Biochemist: The target is a DUF4240 domain-containing protein from Actinomycetes, possibly just one domain of it, and the binder is a nanobody.

Target sequence: MLPTPEHEDRFWSLLEEAWAPQSKKTNKARRKLAERRPGKDVDVEDLEEAWEDVQEHLEAACAELTTEELTDLDRVVERKLYNLDRADLQEVTDGSDDGFLYARGFIVAMGRTYYEAAKAEPRLAVPDAEAEEMCYLFAHLNQNRFGTFPETNSGISRESCSNPTGWPTLTN

Starting nanobody: QLQLVESGGGLVQAGGSLRLSCTASGSTYKMGWFRQGPGKEREFVAYIYLRSGNTYYADSVKGRFTISRDNAKNTLYLQMNSLKSEDTAVYYCAAVPSPVWYIEVWGKGTRVTVSS

Modelled complex:
């Protein structure tokens, strides 16, 4: 089951609302991720610290959502992570299969503009940046409230190396 | 293993007040209250995040309920004012120990009955 454009717009809007309370300096740094020269180093420590607050705001904004609503948001995140599951992005980001998943979580967590920029130009990814929490945020909320891990029924996986289009040179 | 013990439930008249307590045996990322009314699903009431101190409330209780904590006693409170009959429920303390290994732990609950 694919996320709809309306599900995607809702996800990005919730995420931007969660970022909005952060300082002007922090949000400027976030927007500049997409604008930097591909491959140029950047220090994201302030963004990773701010993500802790953004996660709290995002969870709170979802506190009264239904299982269906949380599952739809999880479908969006699953698809966004799947679409970044590519050898060229792993080459920029350093890590194991889990480290690459968490690096893709960071790209999603920084918002739509950076997500689209890094998807189009892998050298905009930041080598050591991670947001593990983004990867399963809505699934965990659903599990905690309703006792079940949501079934997205999507036929894809957010795990590394699961998207055949992203790994065309794999050999066994 | 994180344990949660609630107390403070009871019978109260509509318009009255009650304070619930929850003592946690260990550190947490966030703590909160949920409630389950007769024949209803468990619903969110309030959260507090221990790192930031930020608080969040269900729309149905905003302005009437206040969540707080005492760090020295590792105790969570829910001050419930202007109680209504629809606030009748079993109230559960809940805690998440970590933001990354997101396992929610629940207390056994404490009953609140609001009479008219």
């Amino acid at each position: 089951m694919l996320p709809t454009p309306e599900h995607e717009d809702r996800f990005w809007s919730l995420l931007e609302e969660a970022w909005a309370p952060q300082s002007k300096k922090t949000n400027k740094a976030r927007r500049k991720l997409a604008e930097r020269r591909p491959g140029k180093d950047v220090d994201v420590e302030d963004l990773e610290e701010a993500w802790e607050d953004v996660q709290e705001h995002l969870e709170a904004a979802c506190a009264e959502l239904t299982t269906e609503e949380l599952t739809d948001l999880d479908r969006v995140v699953e698809r966004k992570l799947y679409n970044l599951d590519r050898a060229d992005l792993q080459e920029v980001t350093d890590g194991s299969d889990d480290g690459f998943l968490y690096a893709r979580g960071f790209i999603v967590a920084m918002g739509r503009t950076y997500y689209e920029a890094a998807k189009a130009e892998p050298r905009l990814a930041v080598p050591d940046a991670e947001a593990e929490e983004m990867c399963y945020l809505f699934a965990h909320l659903n599990q905690n409230r309703f006792g079940t891990f949501p079934e997205t029924n999507s036929g894809i996986s957010r795990e590394s190396c699961s998207n055949p289009t992203g790994w065309p040179t794999l050999t066994n | 293993q994180l344990q949660l013990v609630e107390s403070g439930g009871g019978l109260v008249q509509a318009g009255g007040s009650l304070r619930l307590s929850c003592t946690a045996s260990g550190s947490t990322y966030k703590m909160g209250w949920f409630r389950q009314g007769p024949g209803k699903e468990r619903e969110f009431v309030a959260y507090i995040y221990l790192r930031s101190g930020n608080t969040y409330y269900a729309d149905s209780v905003k302005g009437r309920f206040t969540i707080s904590r005492d760090n020295a006693k590792n105790t969570l409170y829910l001050q419930m004012n202007s109680l209504k009959s629809e606030d009748t429920a079993v109230y559960y303390c809940a805690a998440v120990p970590s933001p990354v290994w997101y396992i929610e732990v629940w207390g056994k609950g404490t009953r609140v009955t609001v009479s008219s």

What is the site like?

Structural biologist: It is mostly helical and rich in acidic residues. One part runs from target E52 to E64, and the other includes target E133, H140, N144 and R145. Every structure and outcome here is a prediction, with no binding measurement behind it. Numbering is sequential along each chain and follows no antibody scheme.

Biochemist: What do R51L and N54Q, in the nanobody's CDR2 loop, do?

Structural biologist: They give a large predicted loss against the start. Binder R51 forms salt bridges with target E52, D53 and E56, and binder N54 hydrogen-bonds to that same E56. Leucine cannot pair with those acids, a plausible cause, but the mutant has no reliable placement and the edits are not separated.

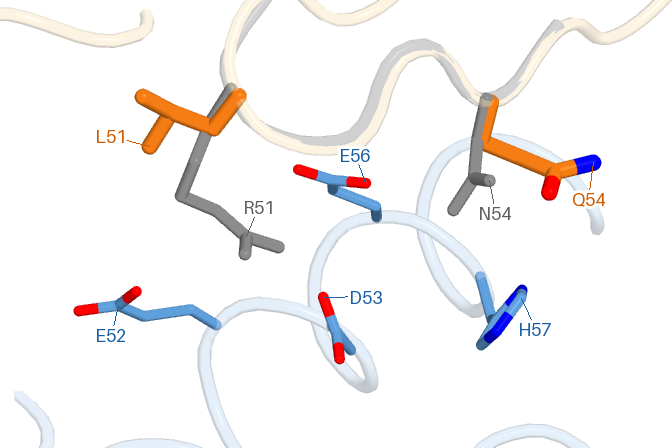
R51L and N54Q overlaid on the earlier pose, with old side chains gray, new ones orange, and target E52, D53, E56 and H57 blue. These views use one predicted model apiece and draw its polar contacts as dashes; only those that persist from model to model count as bonds in the text.

Biochemist: And S52L in CDR2, with V100I in CDR3?

Structural biologist: This mutant underperforms badly in silico, and its position is uncertain. In the start, binder S52 hydrogen-bonds to target E56, while binder V100 rests against target E132 and E133. Losing the hydroxyl may hurt, as may the added bulk at either position.

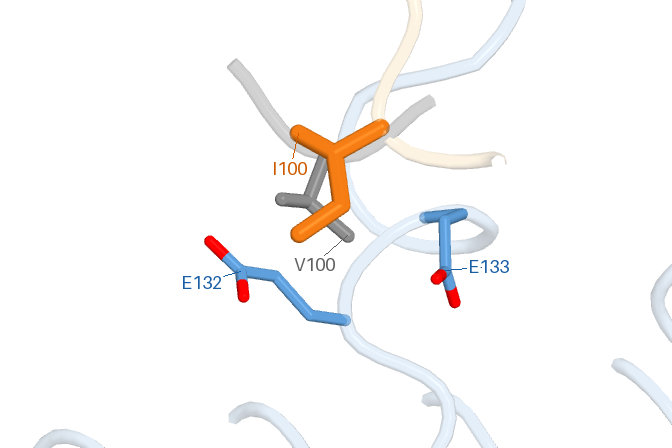
V100I beside target E132 and E133.

Biochemist: What about Y49F alone, in CDR2?

Structural biologist: Predicted affinity is essentially unchanged, so the start is kept. The tyrosine lies against target E56 and hydrogen-bonds to target E59. Phenylalanine gives up that bond but touches both residues, suggesting that this hydroxyl is dispensable.

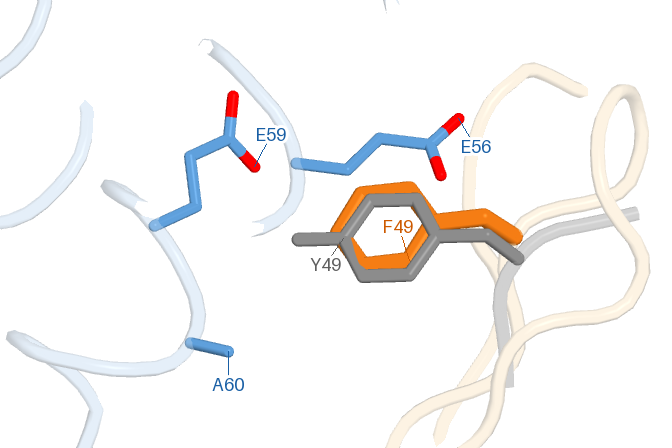
Y49F beside target E56, E59 and A60.

Biochemist: How does Y29R, in CDR1, fare with S52T?

Structural biologist: The pair is expected to reduce affinity sharply. Binder Y29 and S52 hydrogen-bond to target E59 and E56, respectively. Arginine and threonine could in principle do likewise, yet no convincing complex emerges, so shape may matter as well as polarity.

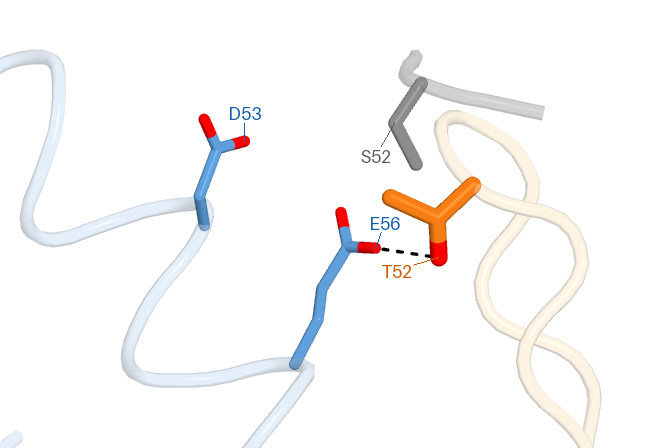
S52T beside target D53 and E56.

Biochemist: What happens with R51S and, in CDR3, E104Q?

Structural biologist: A large predicted loss, with no dependable pose. Binder E104 lies against target N144, with a backbone hydrogen bond that glutamine should also allow. Removing the salt bridges of binder R51 seems the likelier cause, though that is an inference.

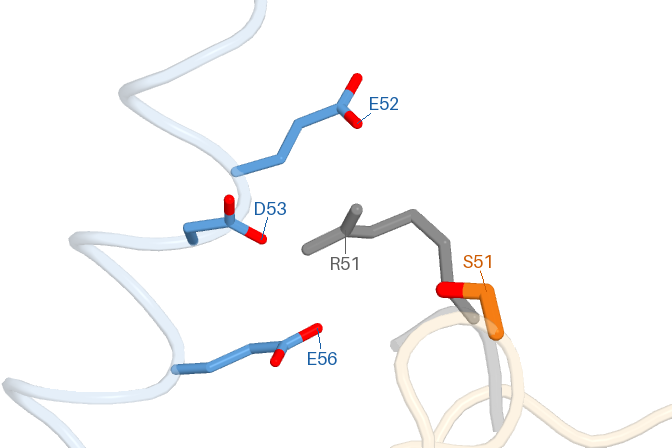
R51S overlaid on the earlier pose, with target E52, D53 and E56.

Biochemist: And E104Q with K30R, in CDR1?

Structural biologist: This mutant far outperforms the start in silico and becomes the best design so far. Binder R30 keeps lysine's salt bridge to target E59, and binder Q104 hydrogen-bonds to the backbone of target N144. Binder F44 and Y47 also gain contact with target E64 and A63, respectively. Arginine's broader charged group may suit the acidic surface, as may shedding a negative charge, but neither edit can take sole credit.

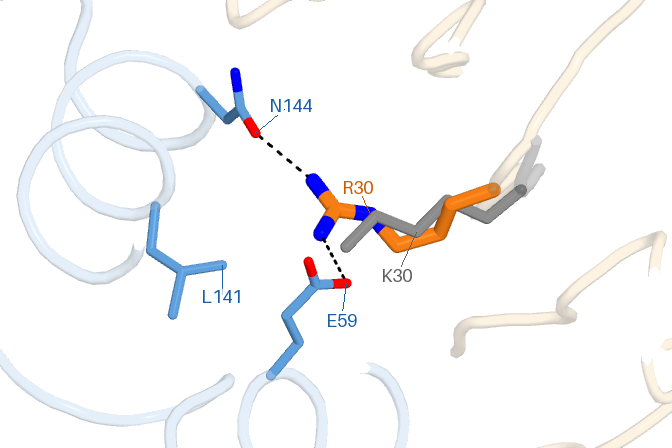
K30R beside target E59, L141 and N144.

Biochemist: What does S98A, in CDR3, do on that background?

Structural biologist: It brings a predicted gain and is carried forward. Neither side chain has a lasting contact with the target, so the effect is presumably indirect. Binder F44 gains a backbone hydrogen bond to target E64 and binder N54 a bond to target D53, while binder Y56 loses its bond to target H57.

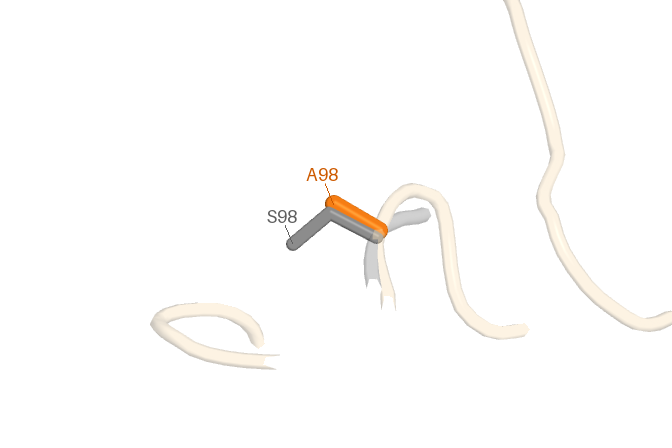
S98A, with the old binder overlaid on the new pose and no target residue near enough to draw.

Biochemist: How about Y49F together with P99Y and Y102W in CDR3?

Structural biologist: They are expected to enhance affinity, and all three join the best design so far. Binder F49 still lies against target E56 and E59, and position 99 has no stable contact before or after. Binder W102 keeps the backbone hydrogen bond to target N144 and adds packing against target H140. Its neighbour W101 now touches target E133, and binder W101 and Q104 pick up hydrogen bonds to target N144. CDR3 may be better seated, though no single edit is shown to be responsible.

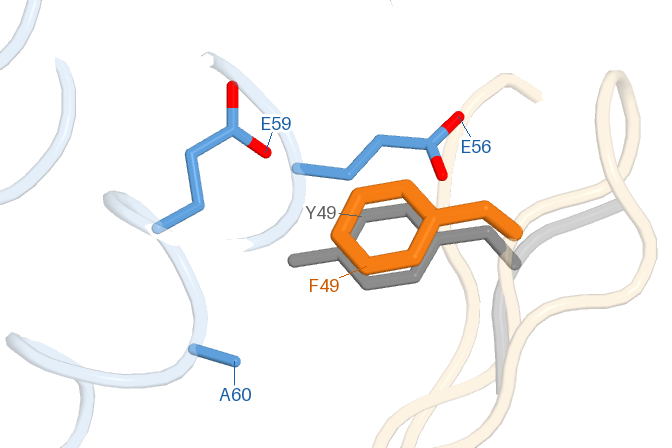
Y49F with target E56, E59 and A60.

Biochemist: What does Y29F do by itself?

Structural biologist: It causes a large predicted loss. Binder Y29 hydrogen-bonds to target Q55 and E59, whereas phenylalanine only grazes the latter. Some CDR3 contacts disappear too. The hydroxyl that is dispensable at binder position 49 appears to be an anchor at 29.

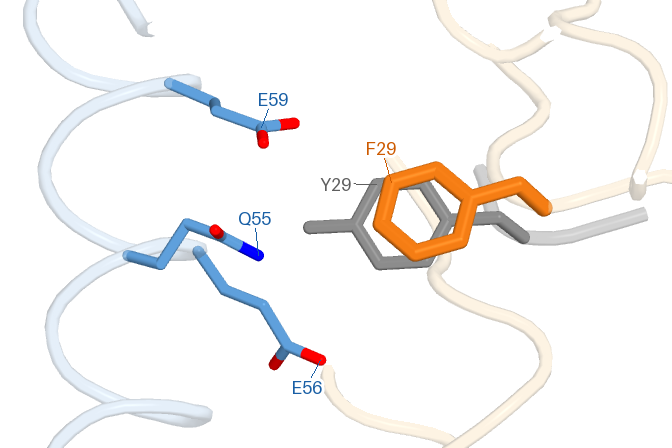
Y29F beside target Q55, E56 and E59.

Biochemist: And Y29S and S52T with Y47H, just before CDR2?

Structural biologist: That mutant underperforms severely in silico and cannot be placed with confidence. The edits affect the binder's Y29 hydrogen bonds, its S52 bond to target E56, and its Y47 ring over target A60 and A63. Serine probably cannot reach as far as tyrosine's hydroxyl, but any of the edits could contribute.

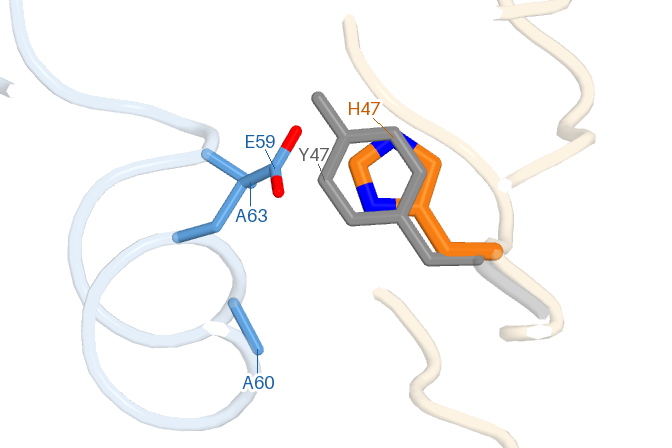
Y47H beside target E59, A60 and A63.

Biochemist: What about W102H?

Structural biologist: It comes out about level in silico, so tryptophan stays. Histidine keeps both the packing against target H140 and the backbone hydrogen bond to target N144. A smaller ring appears sufficient here.

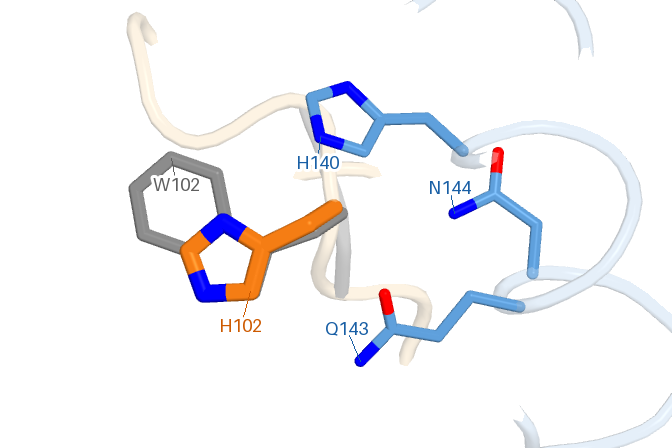
W102H beside target H140, Q143 and N144.

Biochemist: How do R51K, Y56L just after CDR2, and V96G in CDR3 fare?

Structural biologist: They are expected to reduce affinity greatly, and leave no trustworthy pose. Lysine keeps the charge of binder R51 but not its shape. Leucine lacks the ring and hydroxyl of binder Y56, which covers target E56, H57 and A60 and hydrogen-bonds to that histidine. Binder V96 only brushes target N144, but glycine could loosen the loop.

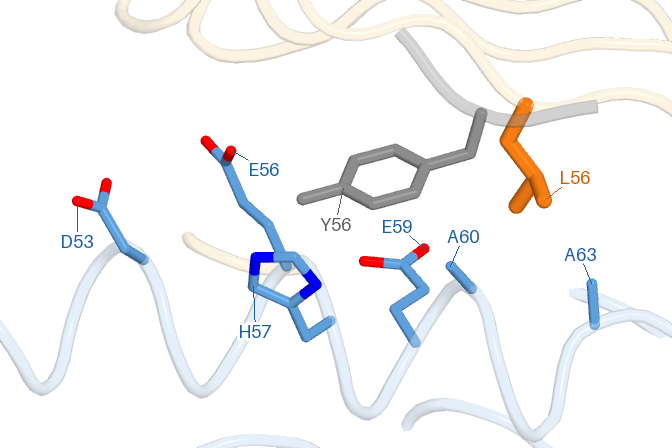
Y56L with nearby target residues, including E56, H57 and A60.

Biochemist: What follows from W101H and Q104N, both in CDR3?

Structural biologist: A predicted loss. Binder H101 still touches target E133, but loses tryptophan's contact with target Q55 and the backbone hydrogen bond to target N144. Binder N104 stays against N144 without bonding to its backbone. The smaller side chains may simply lack the reach.

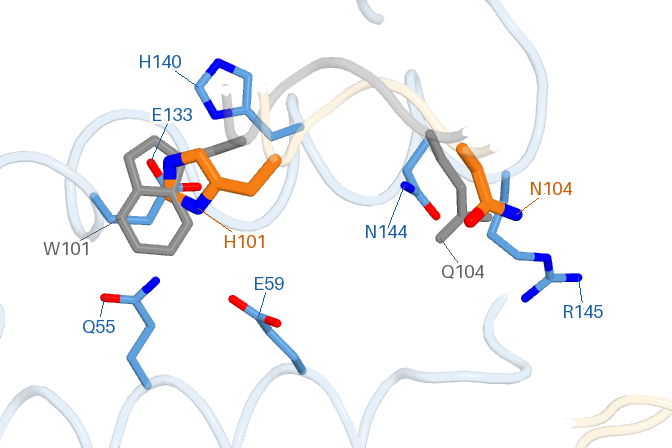
W101H and Q104N with target residues including Q55, E133 and N144.

Biochemist: And F49N with Y56N?

Structural biologist: The predicted loss is large, and the mutant's placement is unresolved. Both binder rings lie along the target helix, between them covering E56, H57, E59 and A60. Small, polar asparagines probably cannot replace that surface.

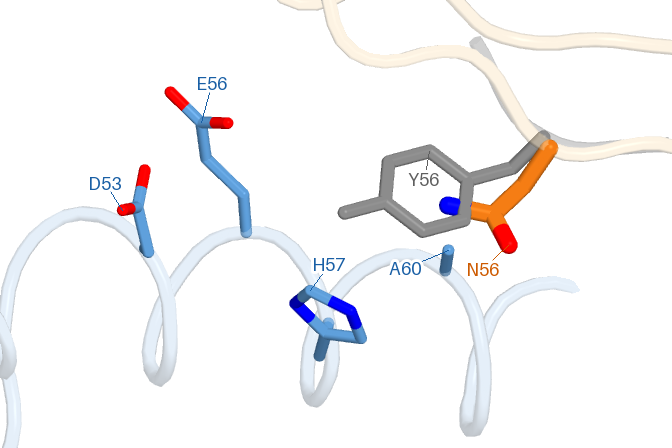
Y56N overlaid on the earlier pose, with target D53, E56, H57 and A60.

Biochemist: What about R51S with the reversions F49Y and Q104E?

Structural biologist: It underperforms the best design so far in silico. Binder Y49 regains its hydrogen bond to target E59, and binder E104 trades its bond to target N144 for a salt bridge with target R145. However, the salt bridges of binder R51 vanish, and binder W102 loses hold of target H140 and N144. A complex is still modelled, so that arginine looks useful without being indispensable.

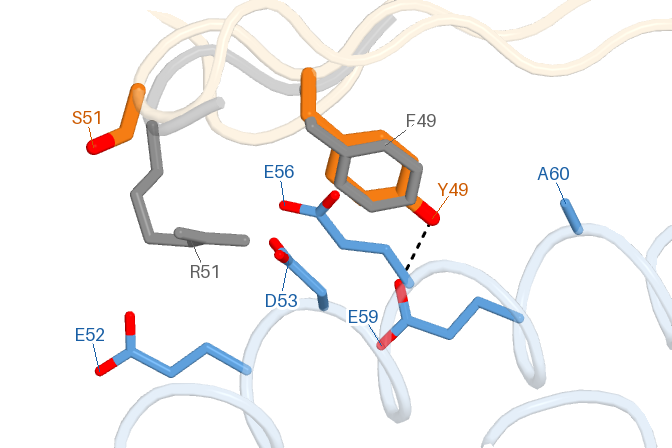
F49Y and R51S beside target E52, D53, E56, E59 and A60.

Biochemist: What do R30N and Y47L do?

Structural biologist: They are expected to reduce affinity steeply. Binder R30 links both parts of the site, through a salt bridge to target E59 and a hydrogen bond to target N144, while binder Y47 covers target A60 and A63. Neither replacement keeps a lasting contact. The nanobody shifts and its Y29 loses its hydrogen bonds, suggesting that one or both positions help set the orientation.

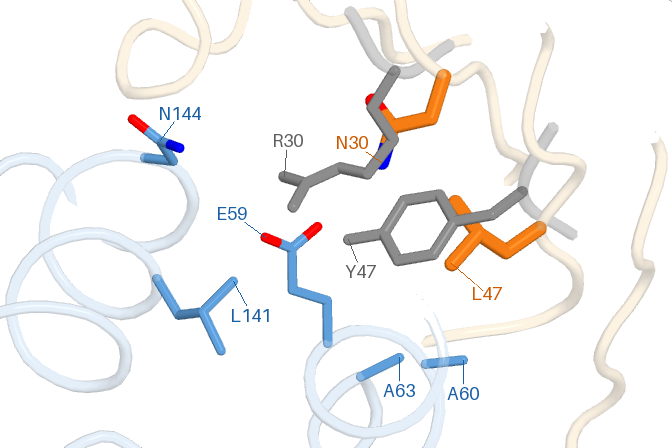
Y47L and R30N beside target E59, A60, A63, L141 and N144.

Biochemist: And F49Y, V96N and W102Y?

Structural biologist: They give a predicted loss. Binder Y49 and N96 add hydrogen bonds to target E59 and N144, respectively, and binder Y102 keeps tryptophan's contacts. Yet binder Y29 loses its packing against target E59, and binder W101 its backbone bond to target N144. With contacts both gained and lost, they do not clearly explain the result.

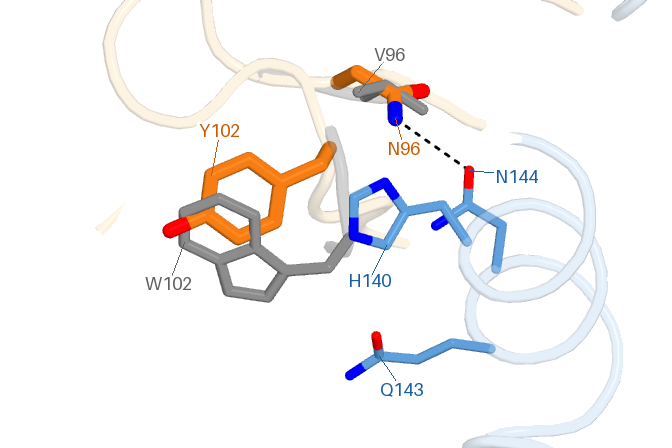
W102Y and V96N beside target H140, Q143 and N144.

Biochemist: Which design is best overall?

Structural biologist: The one carrying K30R, Y49F, S98A, P99Y, Y102W and E104Q. It far outperforms the start in silico, and its interface is predicted with confidence.

Final nanobody: QLQLVESGGGLVQAGGSLRLSCTASGSTYRMGWFRQGPGKEREFVAYIFLRSGNTYYADSVKGRFTISRDNAKNTLYLQMNSLKSEDTAVYYCAAVPAYVWWIQVWGKGTRVTVSS

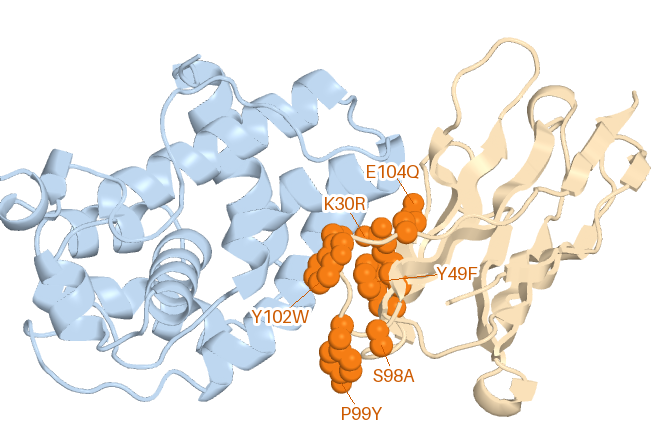
The whole final complex, with the target pale blue, the binder pale orange and side chains that differ from the start as orange spheres.

Biochemist: So what does this target want from a binder?

Structural biologist: The predictions favor tyrosine at binder position 29, hydrogen-bonding to target Q55 and E59, which is the clearest single-edit evidence. Alanine is also preferred to serine at 98, apparently indirectly.

Combined edits point, less firmly, to arginine at binder position 30 for target E59 and N144, and at 51 for target E52, D53 and E56. They also favor aromatic rings at binder positions 47, 49 and 56 along that helix, and small polar side chains at 52 and 54 for target E56. Around target H140 and N144, they favor binder W101, a ring at 102 and glutamine at 104.

There is latitude at binder position 49, for phenylalanine or tyrosine, and at 102, for tryptophan or histidine. The predictions argue against removing the binder's hydroxyl at 29, replacing either arginine, or shrinking the rings that lie along the acidic helix.